# Designing a minibinder against a DUF7716 domain

This site on a DUF7716 domain-containing protein from the Microgenomates group posed a mixed chemical problem: a binder had to accommodate an open strand edge, exposed hydrophobic side chains and charges of both signs.

Target sequence: MNNQLLSLIHILKNTNNFEWDTTLWCQGKKPFAIYTLCSVFRYGLVEGENPQDPQYIQAQENNLKYALNMAAAQDIVSNLKQQKQNITDDDLLNAFNFYMENDAFIDIKLDI

Starting 94-residue minibinder: SNDLSNFAMEGKDENGKEFSVMVKLDLKTLENLSIIVTKNGKEIEIPLEEEFKKEIKSLMKKAQKADEDEQPEIMEEIMEKLIEYAKEKLKELQ

All structures and binding changes described here were computed, and none was measured.

Initially, the binder's first strand paired through Asn6 and Ala8 with the backbone of target Asn3, Leu5 and Ser7. Its second helix covered target Gln27, Gly28, Tyr35 and Leu37, while acidic side chains met target Lys13, Lys29 and Lys65. Each mutant was made from, and compared with, the best design so far.

## The paired strand and its polar surroundings

Carrying N6H+P72S, the binder was predicted to attach less firmly, so the starting design stayed. Binder Asn6 had paired with target Asn3 and Leu5, and helical Pro72 had rested against target Gln27 and Gly28. The mutant could not be placed reliably, and neither mutation could be singled out.

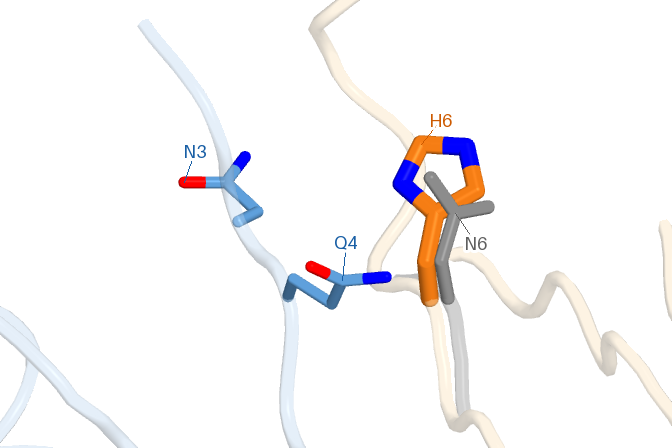
N6H is shown with the old side chain in gray, the new in orange, and target Asn3 and Gln4 in blue. Here and below, any dashes link polar atoms that lie close in one sampled model; the text follows the consensus of the predictions, so the two can differ.

E10D+L27K seemed to help predicted binding, and both mutations were carried forward. On the first strand, the shorter Asp10 kept the hydrogen bond to target His10, although a backbone bond to Tyr35 and the packing of binder positions 10 and 8 against His10 disappeared. In a binder loop, Leu27 had only grazed target Leu5 and Asn62, whereas Lys27 formed a salt bridge with target Glu61, which may have outweighed those losses.

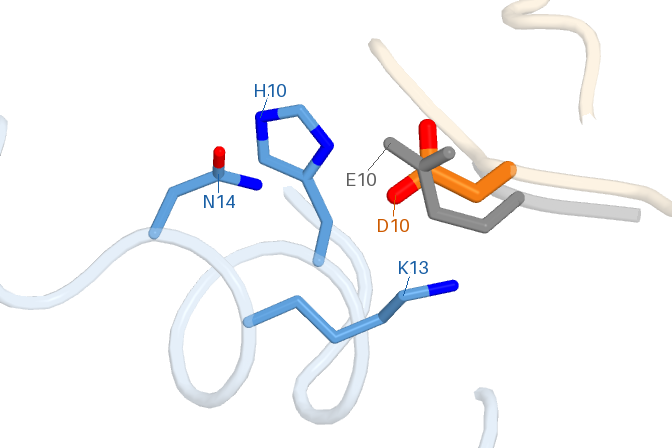
E10D is shown beside target His10, Lys13 and Asn14.

E68D was modelled as an affinity-reducing change and was dropped. Both acids at this loop position formed a salt bridge with target Lys65, so the contacts did not explain the decline.

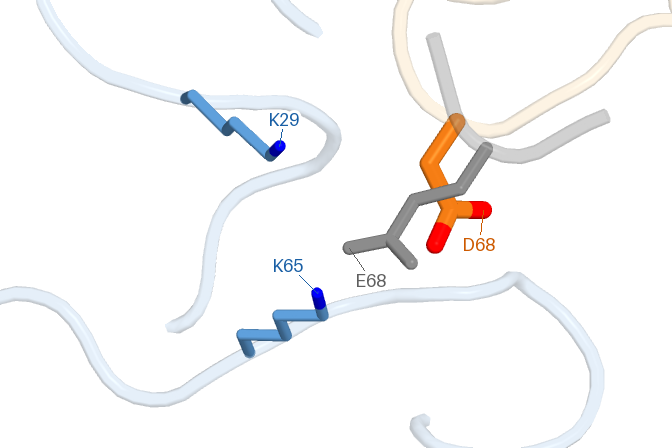
E68D is shown with target Lys29 and Lys65.

In the P72D mutant, predicted recognition of the target was far poorer. Proline's fit against target Gln27 and Gly28 gave way to an uncertain binding arrangement. A carboxylate may have been costly to pull out of water at this packing site, and Pro72 stayed.

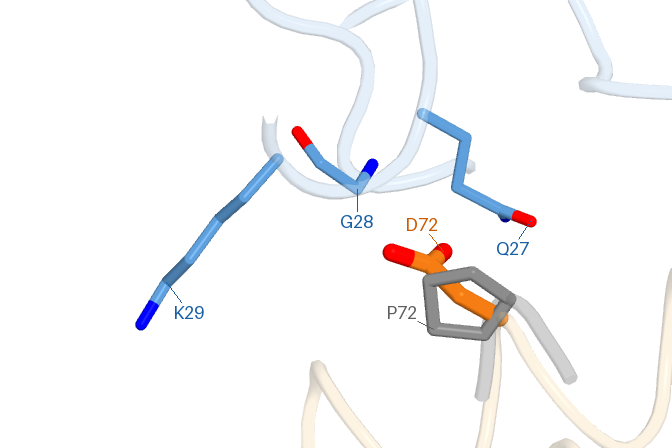
P72D is laid onto the earlier design's pose, beside target Gln27, Gly28 and Lys29.

With D10N, the binder was expected to attach much less firmly. Binder Asp10, which was retained, had hydrogen-bonded to target His10, while the mutant yielded no dependable complex. Asparagine is nearly the same size, suggesting that the acidic group mattered.

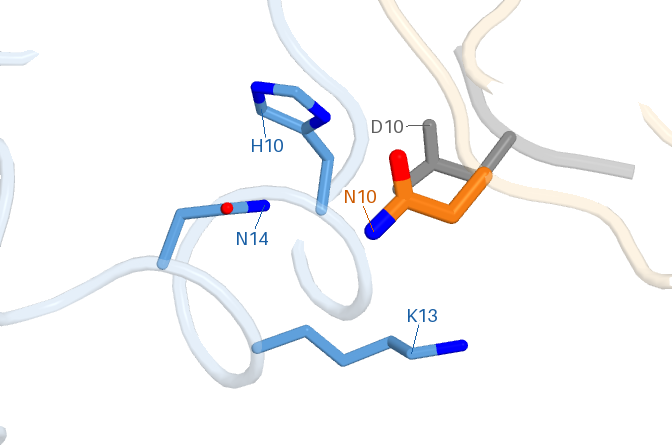
D10N appears with target His10, Lys13 and Asn14.

K27H appeared to hurt computed binding and was set aside. The loop's salt bridge to target Glu61 dwindled to a faint touch, probably because histidine is shorter than lysine and mostly uncharged at neutral pH.

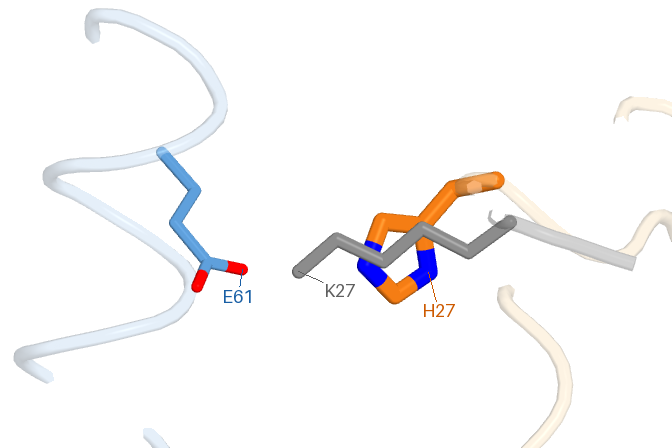
K27H is shown beside target Glu61.

E18L lowered predicted affinity and was not kept. On the binder's second strand, Glu18 had formed a salt bridge with target Lys13 while lying near the like-charged Asp89. Leucine removed that possible repulsion but scarcely reached Lys13, suggesting that the attraction had counted for more.

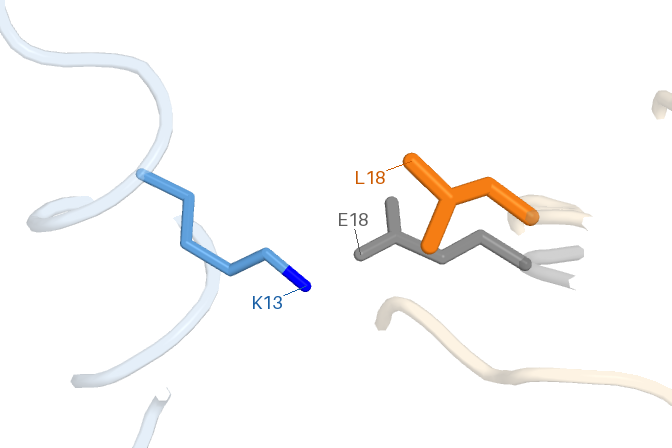
E18L is shown beside target Lys13.

## The hydrophobic patch and strand edge

In the F7D+I83L mutant, modelled recognition was far poorer, and the pair was discarded. Binder Phe7 on the first strand had packed against target Leu5, and Ile83 on the second helix against target Tyr35. No reliable complex emerged. Putting a charge against leucine was a plausible cause, though neither mutation was tested alone.

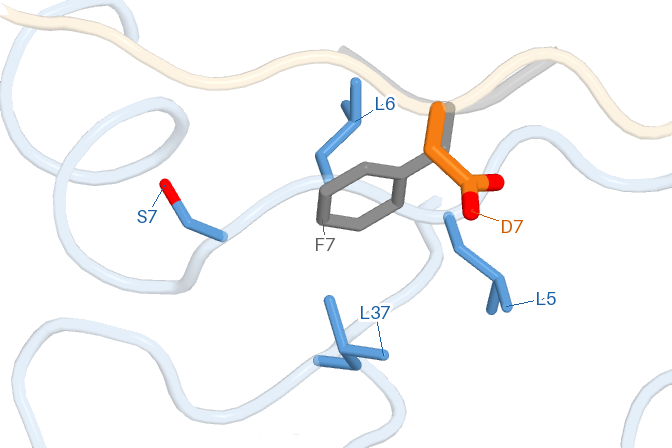
F7D appears among target Leu5, Leu6, Ser7 and Leu37.

Carrying M9V, the binder was predicted to hold on far less firmly, so Met9 stayed. This first-strand methionine had only brushed target Ser7, yet the mutant had no trustworthy placement. So slight a contact did not account for so large a loss.

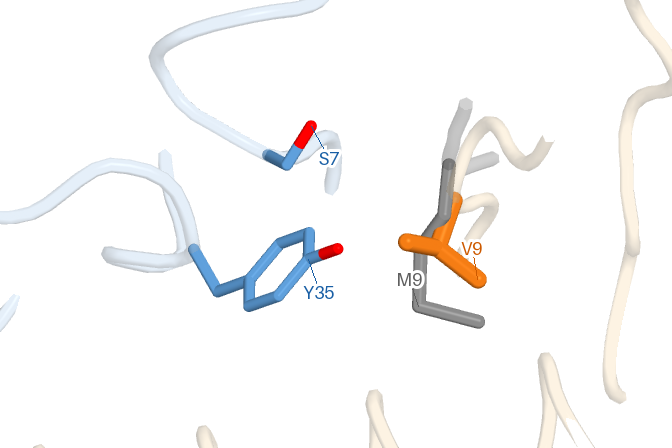
M9V is shown with target Ser7 and Tyr35.

M75Y+E80V seemed to matter little for predicted binding and was not adopted. On the binder's second helix, Tyr75 lay against target Gln27 and Leu37, which methionine had hardly reached, while Val80 packed against target Tyr35 as glutamate had. The added contact brought no evident net benefit.

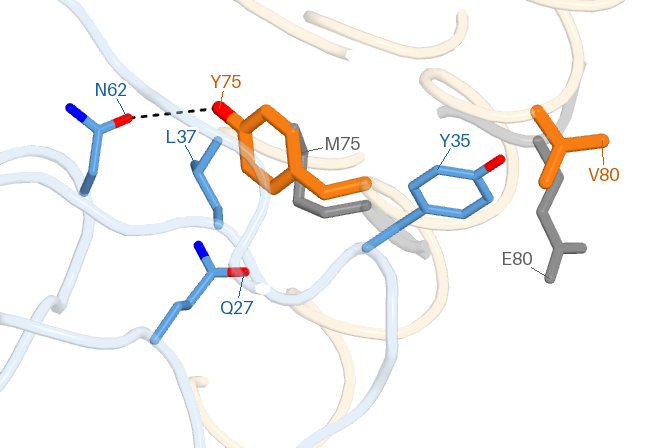
M75Y+E80V appears with target Gln27, Tyr35, Leu37 and Asn62.

Q71T was computed to reduce affinity and was dropped. Gln71, on the same helix, had packed against target Gln27 and hydrogen-bonded to it and to Asn63. Threonine merely grazed Gln27, presumably lacking the reach. Binder Glu18 also moved clear of target Asp89, without rescuing the mutant.

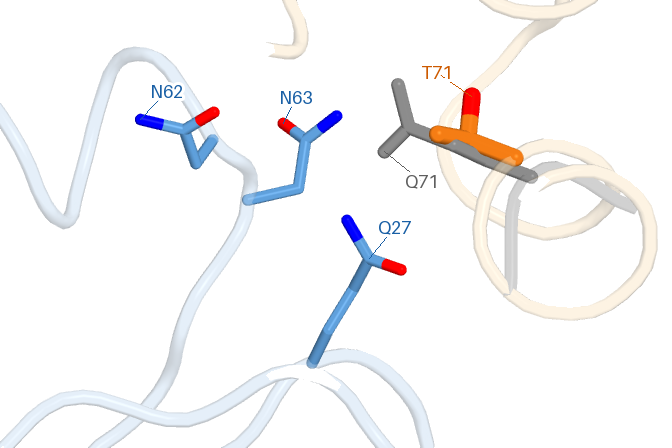
Q71T is shown with target Gln27, Asn62 and Asn63.

In the S5Q mutant, predicted recognition was far better, making it the best design so far. Serine on the first strand had hardly met target Asn3, but the longer glutamine hydrogen-bonded to both its backbone and its side chain, plausibly securing the strand's end. Binder Asn6 regained its backbone bond to Asn3, and binder Met9 and Met75 settled against target Ser7 and Leu37, respectively, although Gln71 lost its hydrogen bond to target Gln27.

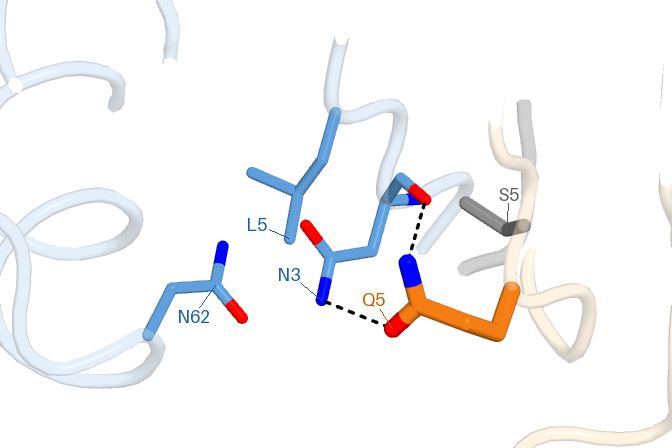
S5Q appears beside target Asn3, Leu5 and Asn62.

## The second helix and its neighbours

With M22L+E76K, the binder was expected to attach far less firmly, and neither mutation was kept. Position 22 on the second strand only skimmed target Gln4 either way. Helical Glu76 had packed against and hydrogen-bonded to target Thr36, whereas Lys76 found no lasting partner. That pointed toward the lysine without isolating its effect.

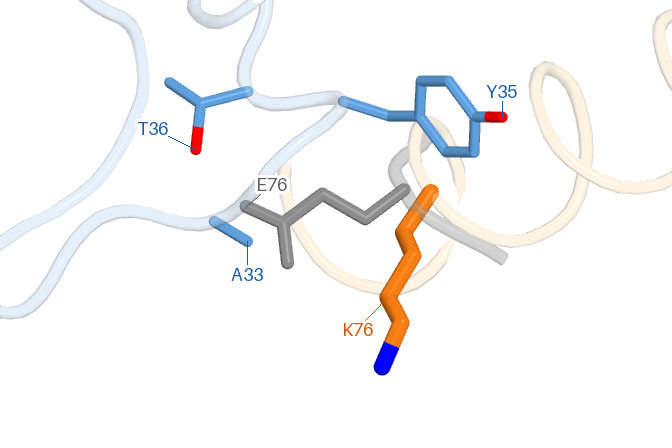
E76K is shown with target Ala33, Tyr35 and Thr36.

D3Y+M75Y seemed to hurt modelled binding and was discarded. Binder loop position 3 made no stable target contact before or after, and Tyr75 packed against target Leu37 as methionine had. New packing appeared against target Leu5, His10 and Asn63, but binder Gln5 and Glu76 lost hydrogen bonds to target Asn3 and Thr36, and Met9 slipped off target Ser7. The cost may therefore have been indirect.

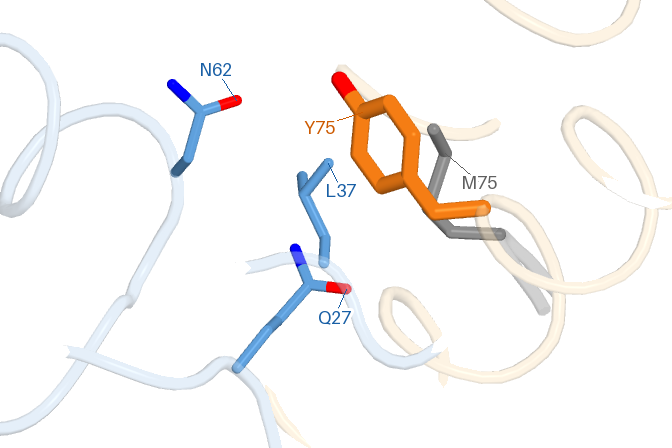
M75Y appears with target Gln27, Leu37 and Asn62.

E76V was predicted to enhance affinity greatly and was carried forward. Valine gave up glutamate's contacts with target Thr36 and packed against Tyr35 instead. Binder Met9 also closed onto Tyr35, and Asp10 recovered its backbone hydrogen bond to it. A compact nonpolar side chain apparently suited this aromatic surface better than a long, charged one.

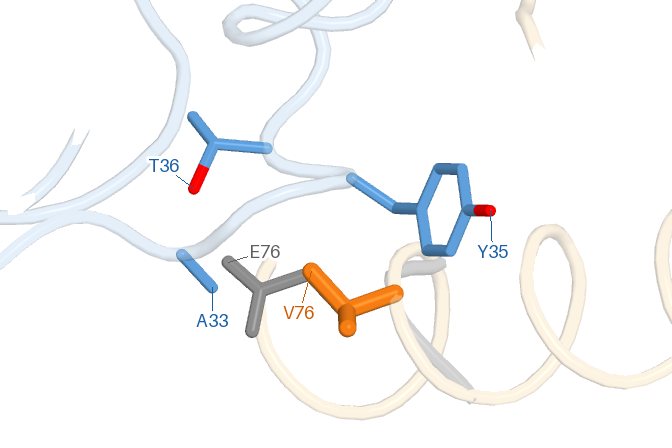
E76V is shown with target Ala33, Tyr35 and Thr36.

In the D69E+I83F mutant, computed recognition was far poorer, and the pair was dropped. Binder Glu69 preserved the loop's salt bridge to target Lys29, and Phe83 still lay against target Tyr35. However, binder Met9 lost its packing with target Ser7, and Asp10 its backbone bond to Tyr35, while Glu18 drew away from target Asp89. Either larger side chain might have nudged the strands out of place.

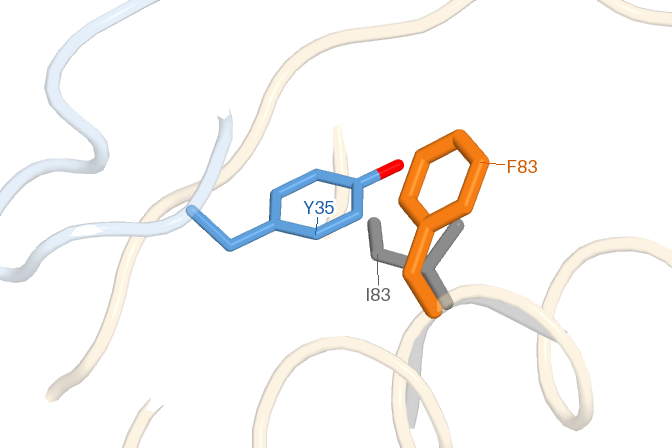
I83F is shown beside target Tyr35.

Carrying M9P+D10T, the binder was predicted to attach much less firmly, so both mutations were rejected. Binder Met9 and Asp10 had together engaged target Ser7, His10 and Tyr35. The mutant sat differently, with Pro9 grazing target Gln27 and Leu37, and Thr10 hydrogen-bonding to target Gln27 and Asn63. Proline's poor fit in strands and the loss of the acid could each have contributed.

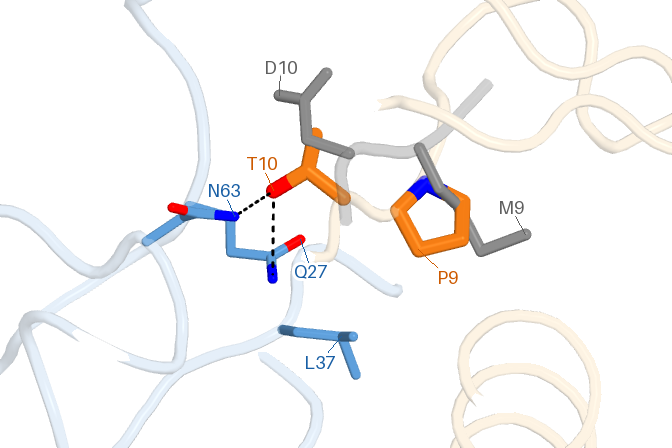
M9P+D10T appears with target Gln27, Leu37 and Asn63, with the old binder laid onto the new pose.

E18D+P72A seemed to leave predicted binding about the same and was not adopted. Binder Asp18 kept the salt bridge to target Lys13 without approaching Asp89, while Ala72 still met target Gln27 but no longer Gly28. Binder Glu68 and Asp69 gained packing against target Asn63 and Lys29, and Met9 lost it against target Tyr35. These changes may have balanced out.

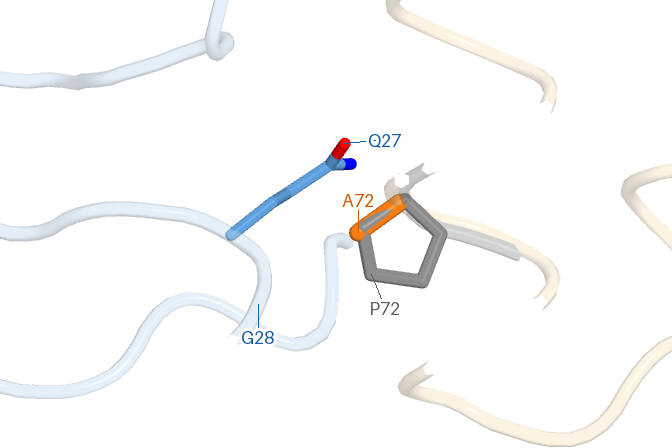
P72A is shown beside target Gln27 and Gly28.

## The interface as a whole

The best design overall carried S5Q+E10D+L27K+E76V. Its interface was modelled with confidence, and it was predicted to bind far better than the starting design.

Final sequence: SNDLQNFAMDGKDENGKEFSVMVKLDKKTLENLSIIVTKNGKEIEIPLEEEFKKEIKSLMKKAQKADEDEQPEIMVEIMEKLIEYAKEKLKELQ

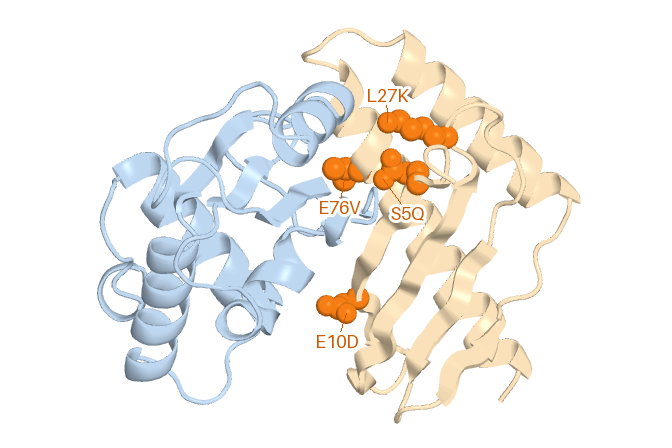
The whole final complex is shown with the target in pale blue, the binder in pale orange and side chains that differ from the start as orange spheres.

The predictions favored a binder strand paired with the target's edge, with glutamine at position 5 reaching target Asn3, phenylalanine at 7 over Leu5, methionine at 9 against Ser7 and Tyr35, and aspartate at 10 beside His10. On the binder's helix, they favored compact, nonpolar Val76 alongside Met75, Met79 and Ile83 over target Tyr35 and Leu37, a long polar side chain at 71 and a small nonpolar one at 72. At the rim, the preferred design set Lys27 against target Glu61, and acids at 18, 68 and 69 against target lysines, with glutamate preferred at 68.

The predictions argued against breaking the salt bridges at binder positions 18 and 27, neutralizing 10, replacing Met9 with valine, shortening 71 or putting an acid at 72. Aspartate at 7, proline at 9, lysine at 76 and phenylalanine at 83 also looked unfavorable, though each was tried only alongside another mutation.